Biochemist: The target is a YbaK/aminoacyl-tRNA synthetase-associated domain-containing protein: MNKLEEVKQFIKENKIQAEIIEHKKSGLTSEGASEATGVKIEQIIKTLLFVGKNKDTAIVICQGNKRVDAKKLSEISGLKKPRLATAQELEEFLSAEPGGTPPICLPENIPKFIDRNVMGQEFAVGSAGNEFTGLKLRPSDIVKFANAKIIDISEG

The starting design is a 67-residue minibinder: MTEKEKKFGKKLYPALKKLEAKEITFEEFMKAFHEYKKEYDVPLLIAFEILQVLDNGILDLEDYINN

Modelled complex:
Amino acid sequence: MNKLEEVKQFIKENKIQAEIIEHKKSGLTSEGASEATGVKIEQIIKTLLFVGKNKDTAIVICQGNKRVDAKKLSEISGLKKPRLATAQELEEFLSAEPGGTPPICLPENIPKFIDRNVMGQEFAVGSAGNEFTGLKLRPSDIVKFANAKIIDISEG
Amino acid sequence: MTEKEKKFGKKLYPALKKLEAKEITFEEFMKAFHEYKKEYDVPLLIAFEILQVLDNGILDLEDYINN
Repeated sequence: MNKLEEVKQFIKENKIQAEIIEHKKSGLTSEGASEATGVKIEQIIKTLLFVGKNKDTAIVICQGNKRVDAKKLSEISGLKKPRLATAQELEEFLSAEPGGTPPICLPENIPKFIDRNVMGQEFAVGSAGNEFTGLKLRPSDIVKFANAKIIDISEG
Repeated sequence: MTEKEKKFGKKLYPALKKLEAKEITFEEFMKAFHEYKKEYDVPLLIAFEILQVLDNGILDLEDYINN
């Protein structure tokens, strides 16, 4: 089952109020996703897997126009010298490709953090599992169904 | 990262900044992305990985780009 089908099944099973948005243009960057969907970049979210030097992991969900603050991430997660996961690690840990990680339907054993600025938005649009599909849902449902901790983790 | 992959990332970074500044369109950016990928002979999945690092990287972007 591909990631999009897994996300659709997860939404159905949990009765999540969400919408799958299909688009013809690539959504691999936050700017691309904004253009492809017509959604403001502040409402675009990205789901990022970070790996520390000891191979421990954390998932961060933040706005498309923000970058994760490495010092805040390290302090909150305990990851030492965190970096973004490689394509191989994304496949291994999440069964996902670069730029195609959804904000839900994620492994329970990986700690998840959502930047508080996301919570100020009426809705969020992230990946539904591939470069041509977006997932629109409420930030509160991301917190609930991804079991994410709300924190201040973006730069600025 | 191979030397070719580093060169690809270094070439792509200014184009990404132009996209962020709205100096080029996303269509123009993606055209450049594929052109540079072909120029430096970088596998597609690795090119996507590099793009995600450049777009979403943490404070050590300079080390990634320059090494």

How does it sit on the target?

Structural biologist: Every structure and binding outcome here is computed, not measured. The binder's third helix supplies most of the interface, reaching from target Glu97 and Pro98 across Leu28 and Thr29 to Lys46 and Arg67. In the following loop, binder Ile58 rests in a nonpolar patch around target Phe50. The first two helices add contacts near target Ser26 and Glu31.

Biochemist: The first mutant has aspartate in place of Leu45, which touches target Glu97, and glutamine in place of Asn56, which hydrogen-bonds to target Lys46 and lies against Leu48. Does it gain or lose affinity?

Structural biologist: It loses predicted affinity, so the starting design stays. No reliable binding arrangement emerges. Aspartate might repel target Glu97, and glutamine might be too long for the hydrogen bond, but neither edit can be singled out.

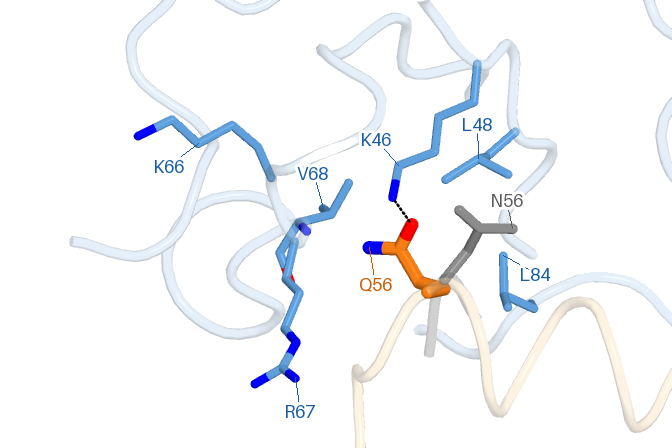
Glutamine in place of Asn56 near target Lys46, Leu48 and Arg67, with the old side chain gray, the new one orange and target residues blue. These views use one predicted model apiece and draw its polar contacts as dashes; the discussion ignores those that don't recur across predictions.

Biochemist: Next come alanine in place of Glu49, which meets target Thr86 and hydrogen-bonds to the Ala87 backbone, and aspartate in place of Leu54, whose backbone bonds to target Arg67. Does this hurt binding?

Structural biologist: Yes, it hurts predicted binding, and both edits are dropped. Again the binder's placement is uncertain. Losing glutamate's reach or putting charge where leucine sat could be responsible.

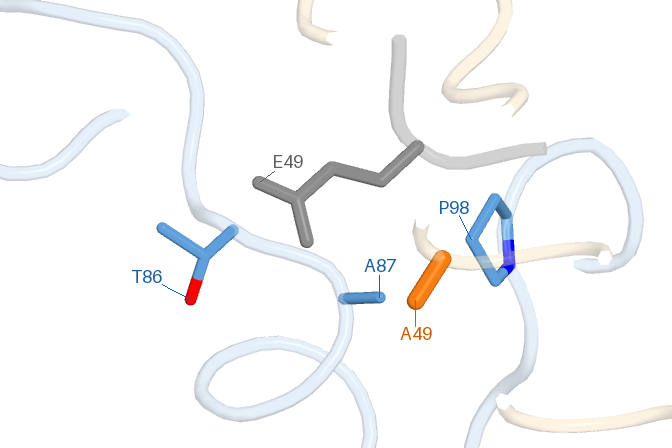
Alanine in place of Glu49, with target Thr86, Ala87 and Pro98.

Biochemist: Take lysine in place of Phe48 and histidine in place of Gln52. The phenylalanine lies against target Leu28 and Pro98; the glutamine bonds to the target's Leu28 backbone and touches Pro98 and Gly99. Tighter or looser?

Structural biologist: Far tighter in the prediction, making this the best design so far. Lys48 keeps the packing and adds salt bridges to target Glu97 and Glu131. His52 touches target Pro98 without the old hydrogen bond, and binder Leu51 gains target Leu28. Lysine plausibly suits a nonpolar surface edged with acids, having a hydrocarbon stem and a positive tip, though the two edits share the credit.

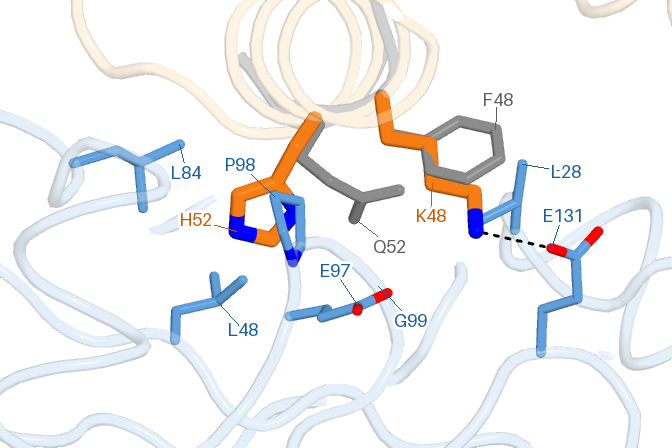
Lysine in place of Phe48 and histidine in place of Gln52, with target Leu28, Glu97, Pro98 and Glu131.

Biochemist: Binder Val53 only grazes target Leu84. Does isoleucine in its place give the target a stronger partner?

Structural biologist: No, an equivalent one as modelled, so valine stays. Isoleucine also just brushes that leucine, so its extra carbon seems to add little.

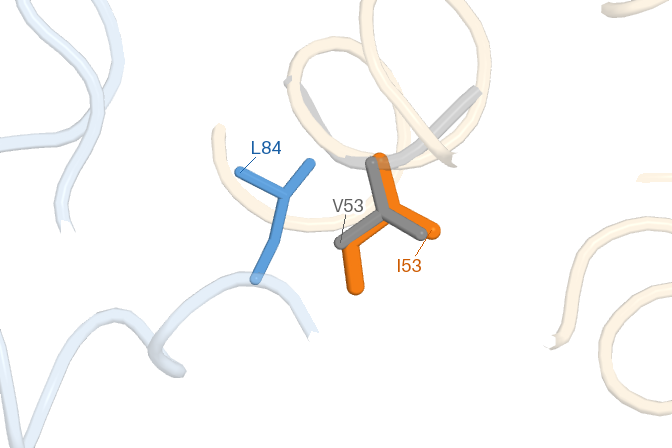
Isoleucine in place of Val53, with target Leu84.

Biochemist: Now lysine in place of Asp55 and serine in place of Ile58. The aspartate sits near target Glu31 and bonds through its backbone to Arg67; the isoleucine contacts target Phe50, Ala70 and Pro82. Does this enhance binding?

Structural biologist: No, predicted binding falls, and neither is kept. Lys55 removes the like-charge pairing, retains the backbone bond and touches target Thr29. Ser58, however, gives up the nonpolar patch and only skims target Arg67. That loss may outweigh any electrostatic relief.

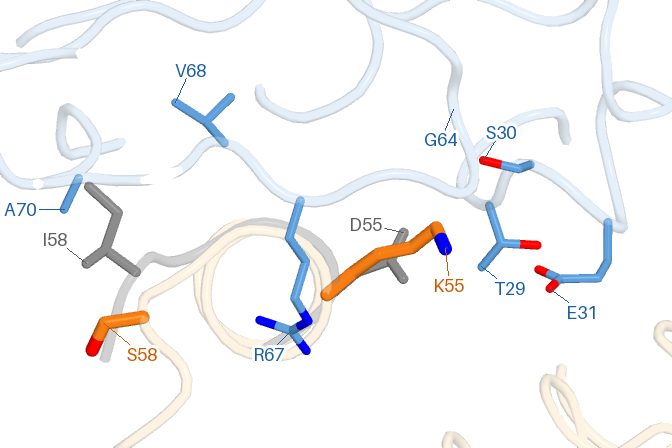
Lysine in place of Asp55 and serine in place of Ile58, with target Thr29, Glu31, Arg67 and Ala70.

Biochemist: On that same patch, does tryptophan in place of Ile58 weaken or strengthen binding?

Structural biologist: Neither; computed binding is steady, and isoleucine remains. Trp58 covers target Phe50, Ala70 and Pro82 and also reaches Leu73. The patch apparently accepts a larger hydrophobic group without rewarding it.

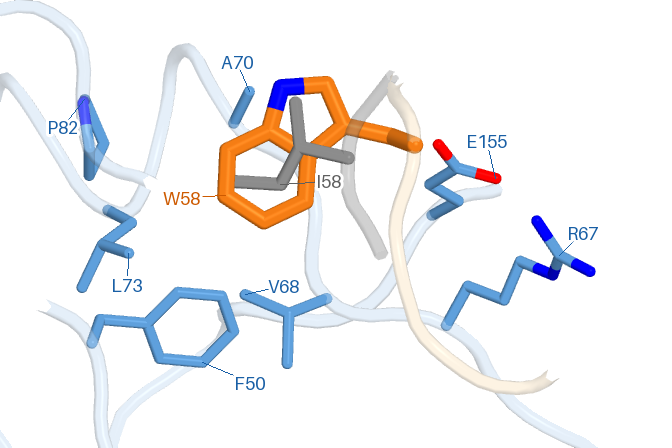
Tryptophan in place of Ile58, with target Phe50, Ala70, Leu73 and Pro82.

Biochemist: Consider tyrosine in place of Asp55 and glutamate in place of Gly57. Both old residues make backbone hydrogen bonds to target Arg67. Is affinity gained or lost?

Structural biologist: Lost, by prediction, so the pair is set aside. Tyr55 hydrogen-bonds to target Ser30 and Glu31, but both bonds to Arg67 disappear, and binder Ile58 slips off target Pro82. Glycine may allow a loop shape that glutamate resists, although tyrosine could also cause the shift.

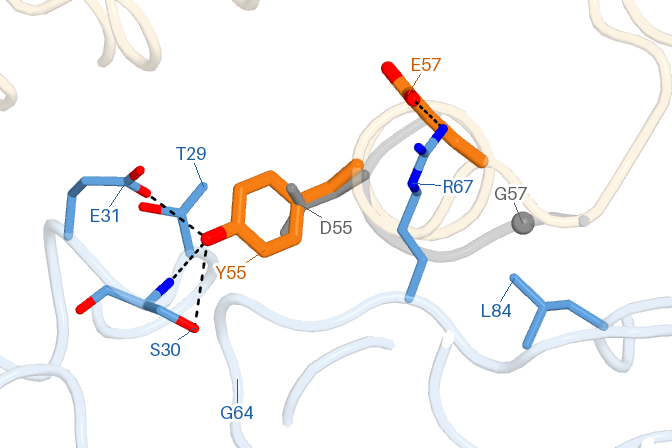
Tyrosine in place of Asp55 and glutamate in place of Gly57, with target Ser30, Glu31 and Arg67.

Biochemist: What about isoleucine in place of Phe26, which rests on target Ser26, Thr29 and Gly32, plus aspartate in place of Glu49, beside target Thr86 and Ala87? Does that hurt?

Structural biologist: Yes, modelled binding suffers, and neither carries forward. Asp49 keeps glutamate's contacts, while Ile26 trades target Thr29 for Lys25 and Glu35. Binder Leu45 loses target Glu97, binder Lys48 loses target Pro98, and binder Glu27 nears the like-charged target Glu35. Those changes may outweigh a new salt bridge from binder Lys22 to target Glu31.

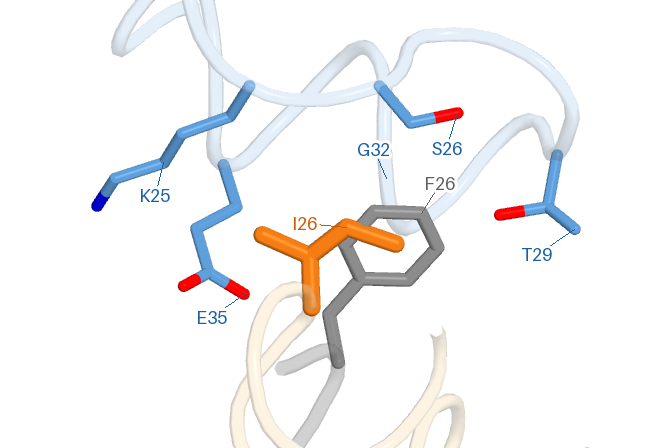
Isoleucine in place of Phe26, with target Lys25, Ser26, Thr29, Gly32 and Glu35.

Biochemist: Binder Glu20 lies close to another acid, target Glu31. With lysine in place of Glu20, is the binder tighter or looser?

Structural biologist: Tighter, as predicted, and this becomes the best design so far. Lys20 lies against target Glu31 and forms a salt bridge with it. This edit stands alone, and turning repulsion into attraction is the likely explanation.

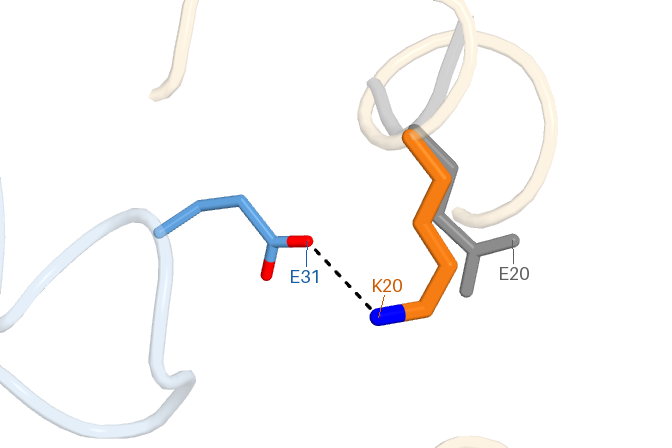
Lysine in place of Glu20, with target Glu31.

Biochemist: Next are glycine in place of Phe26, whose ring meets target Ser26, Thr29 and Gly32, and proline in place of Leu61, which grazes target Arg67. Does the target get a stronger partner?

Structural biologist: Yes, a stronger predicted partner, and both edits join the best design so far. The backbones of binder Gly26 and Glu27 hydrogen-bond to target Glu35, and Glu27 forms a salt bridge with target Lys25. Pro61 has no lasting target contact, and binder Ile58 loses target Pro82. Removing the ring may let the second helix settle closer, but proline could contribute indirectly.

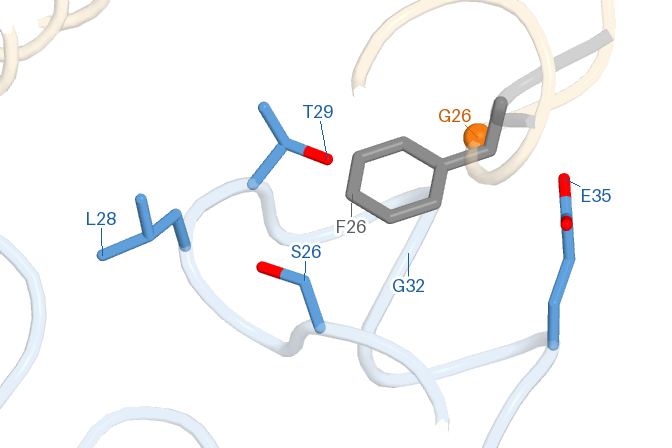
Glycine in place of Phe26, with target Ser26, Thr29, Gly32 and Glu35.

Biochemist: Take phenylalanine in place of Leu19, which now touches target Thr29 and Glu31, and methionine in place of Glu49, which bonds to the target's Ala87 backbone. Is binding enhanced?

Structural biologist: No, it is expected to fall, so both are dropped. Met49 still touches target Thr86 and Ala87 but lacks the hydrogen bond. Phe19 exchanges target Thr29 for Gly32 and Glu35, while binder Glu27, Phe29 and Met30 lose contacts. Either the missing bond or a displaced second helix could explain it.

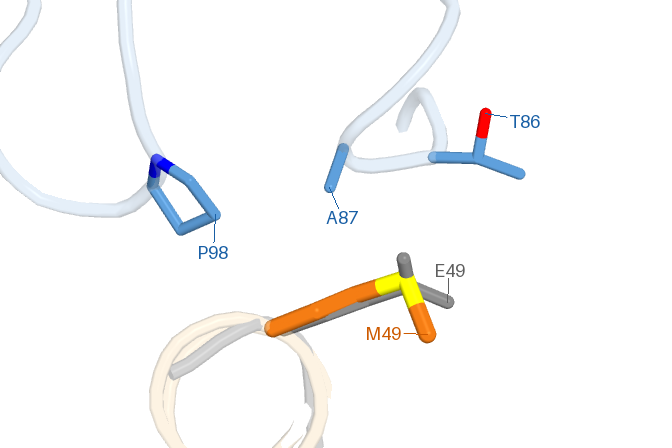
Methionine in place of Glu49, with target Thr86, Ala87 and Pro98.

Biochemist: Now histidine in place of Met30, which lies on target Ser26 and Leu28, and tryptophan in place of Asp55, with its backbone bond to target Arg67. Does binding weaken or strengthen?

Structural biologist: It weakens in the model, and neither stays. His30 hydrogen-bonds to target Ser26 but leaves Leu28. Trp55 keeps the backbone bond and adds one to target Gly64, while binder Leu51 loses target Thr29. The new polar contacts may not repay the lost packing.

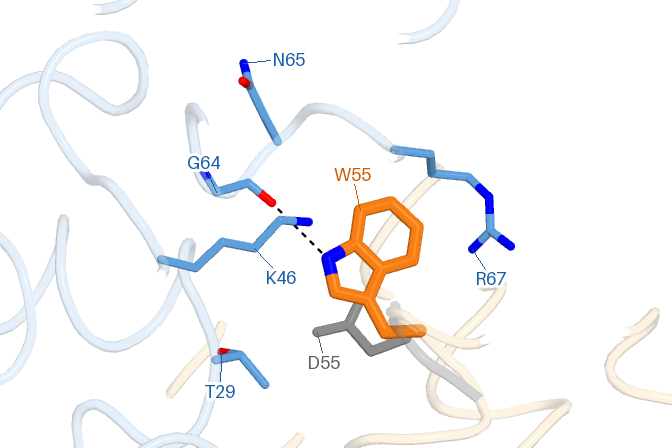
Tryptophan in place of Asp55, with target Thr29, Gly64, Asn65 and Arg67.

Biochemist: The next mutant has lysine in place of Glu27, which pairs with target Lys25, and isoleucine in place of Lys48, which pairs with target Glu97 and Glu131. Does it gain or lose affinity?

Structural biologist: It loses computed affinity and is set aside. Ile48 still contacts target Leu28 and Pro98, while Lys27 only brushes target Glu35. The salt bridges vanish at both positions, suggesting that charge pairing matters without showing which site matters more.

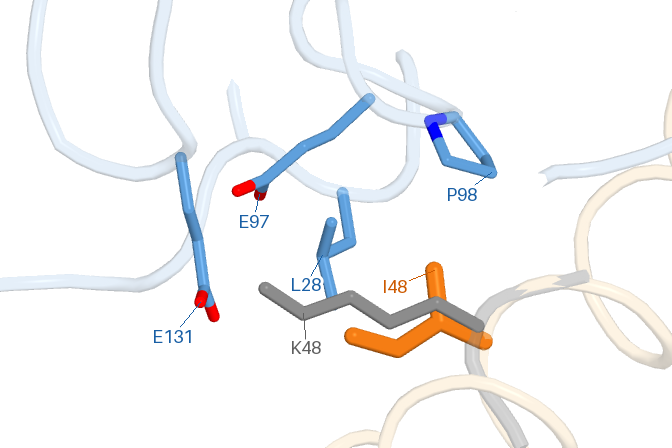
Isoleucine in place of Lys48, with target Leu28, Glu97, Pro98 and Glu131.

Biochemist: Binder Gly26 bonds through its backbone to target Glu35. Does alanine in its place hurt binding?

Structural biologist: No, predicted binding is essentially unchanged, and glycine stays. Ala26 keeps that bond and touches target Glu31 and Glu35, while binder Glu27 loses its backbone bond. There appears to be room for a methyl group.

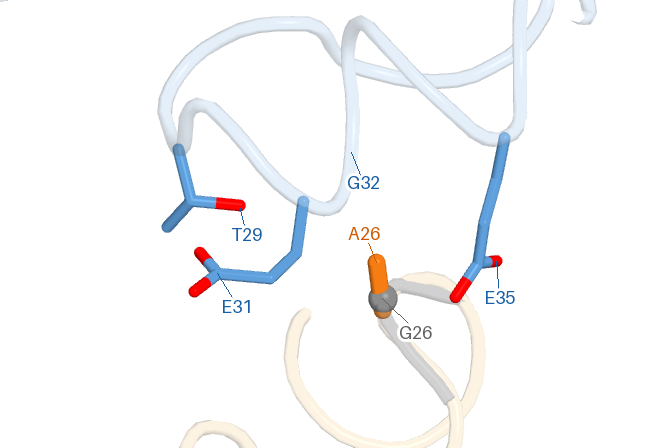
Alanine in place of Gly26, with target Glu31, Gly32 and Glu35.

Biochemist: And aspartate in place of Glu27, which has the salt bridge to target Lys25 and a backbone bond to Glu35? Tighter or looser?

Structural biologist: Neither; modelled affinity about matches the best design so far, which keeps glutamate. Asp27 loses the backbone bond but preserves the salt bridge, so charge probably counts more than length here.

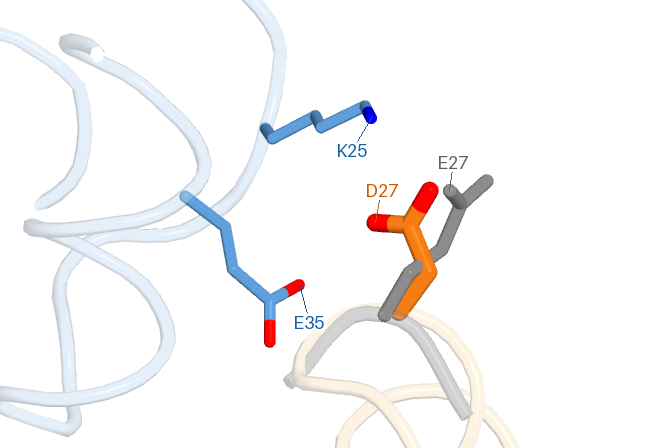
Aspartate in place of Glu27, with target Lys25 and Glu35.

Biochemist: Binder Leu59, in the loop, hardly reaches target Arg67. Does phenylalanine in its place make a stronger partner?

Structural biologist: No, an equivalent one by prediction, so leucine remains. Phe59 only skims target Arg67, Pro82 and Arg83, though binder Ile58 regains target Pro82. The position seems too peripheral to matter much.

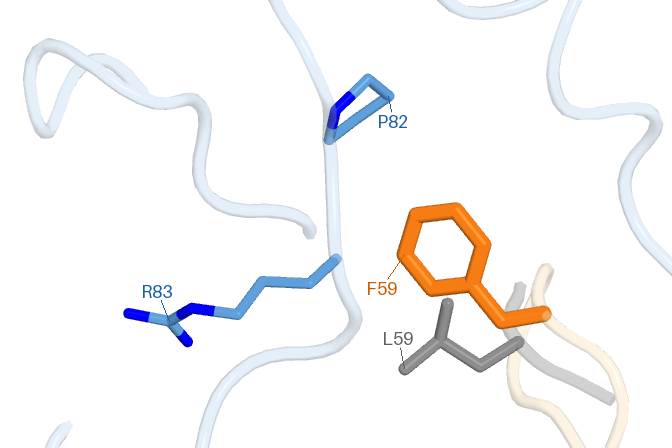
Phenylalanine in place of Leu59, with target Pro82 and Arg83.

Biochemist: Does phenylalanine in place of Val53, that faint contact with target Leu84, enhance binding?

Structural biologist: No, computed binding is about the same, and valine stays. The ring lies across target Leu84, Ala85 and Thr86. The contacts don't explain why that brings no gain.

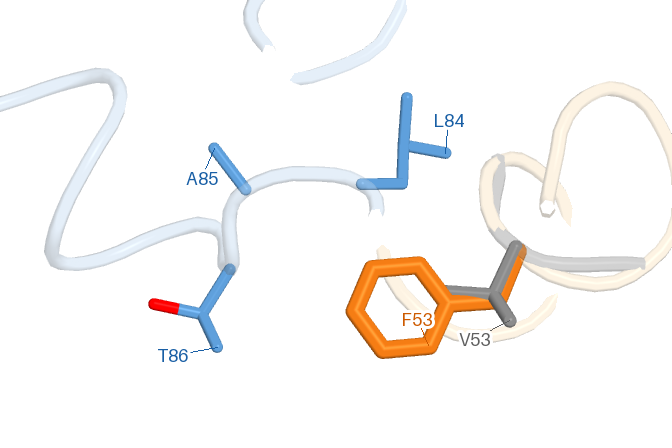
Phenylalanine in place of Val53, with target Leu84, Ala85 and Thr86.

Biochemist: Consider arginine in place of Lys20, the partner of target Glu31, and phenylalanine in place of Asn56, which hydrogen-bonds to target Lys46 and touches Leu48. Does this weaken or strengthen binding?

Structural biologist: It weakens predicted binding, so neither is kept. Arg20 retains the salt bridge but loses the packing. Phe56 touches target Lys46 and Leu48 without the hydrogen bond. Depriving that lysine of a polar partner is a plausible cost, though arginine may share the blame.

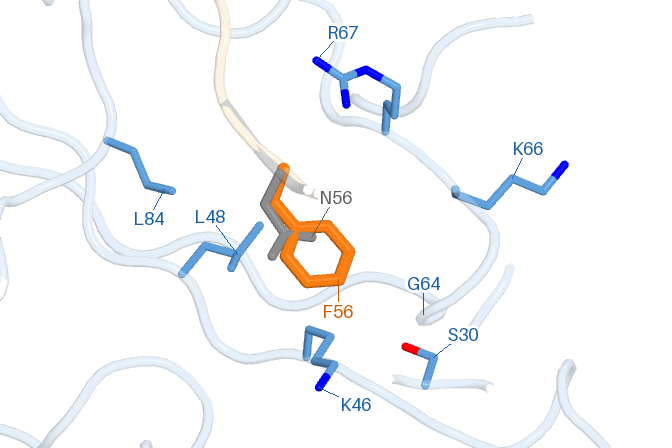
Phenylalanine in place of Asn56, with target Lys46, Leu48 and Arg67.

Biochemist: Which design comes out best overall?

Structural biologist: The one with this sequence: MTEKEKKFGKKLYPALKKLKAKEITGEEFMKAFHEYKKEYDVPLLIAKEILHVLDNGILDPEDYINN

It differs from the start by Lys20, Gly26, Lys48, His52 and Pro61. It is predicted to bind far better, with a confidently modelled interface.

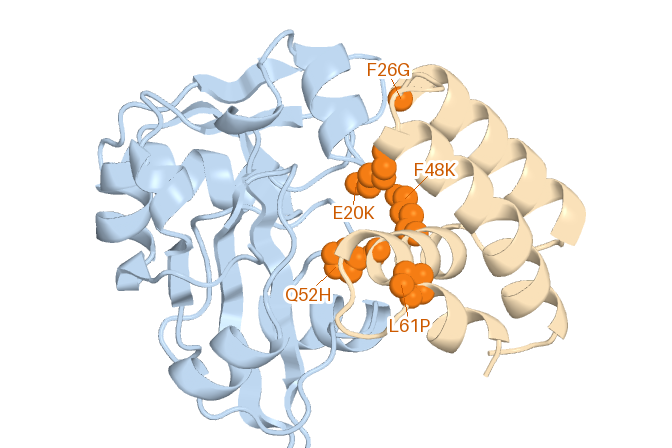
The whole final complex, with the target pale blue, the binder pale orange and side chains that differ from the start as orange spheres.

Biochemist: So what does this target want from a binder?

Structural biologist: The predictions favor complementary charges around a packed centre. On the binder, that means lysine at 20 for target Glu31, an acid at 27 for target Lys25, and lysine at 48 to cross target Leu28 and Pro98 and reach Glu97 and Glu131. Only the gain at 20 is isolated. Lys48 comes with His52, and Gly26 with Pro61, although alanine serves about as well at 26.

They also favor keeping nonpolar binder residues at 19, 30 and 51 around target Leu28 and Thr29, and a sizeable hydrophobic residue at 58 against target Phe50. Binder Glu49 and Asn56 supply hydrogen bonds to target Ala87 and Lys46, while the backbones of binder Asp55 and Gly57 hold target Arg67.

The predictions argue against an acid at binder position 20 and, from paired edits, against giving up those hydrogen bonds and salt bridges or putting a small polar residue at 58. Extra bulk at 53, 58 or 59 is tolerated but brings no predicted gain.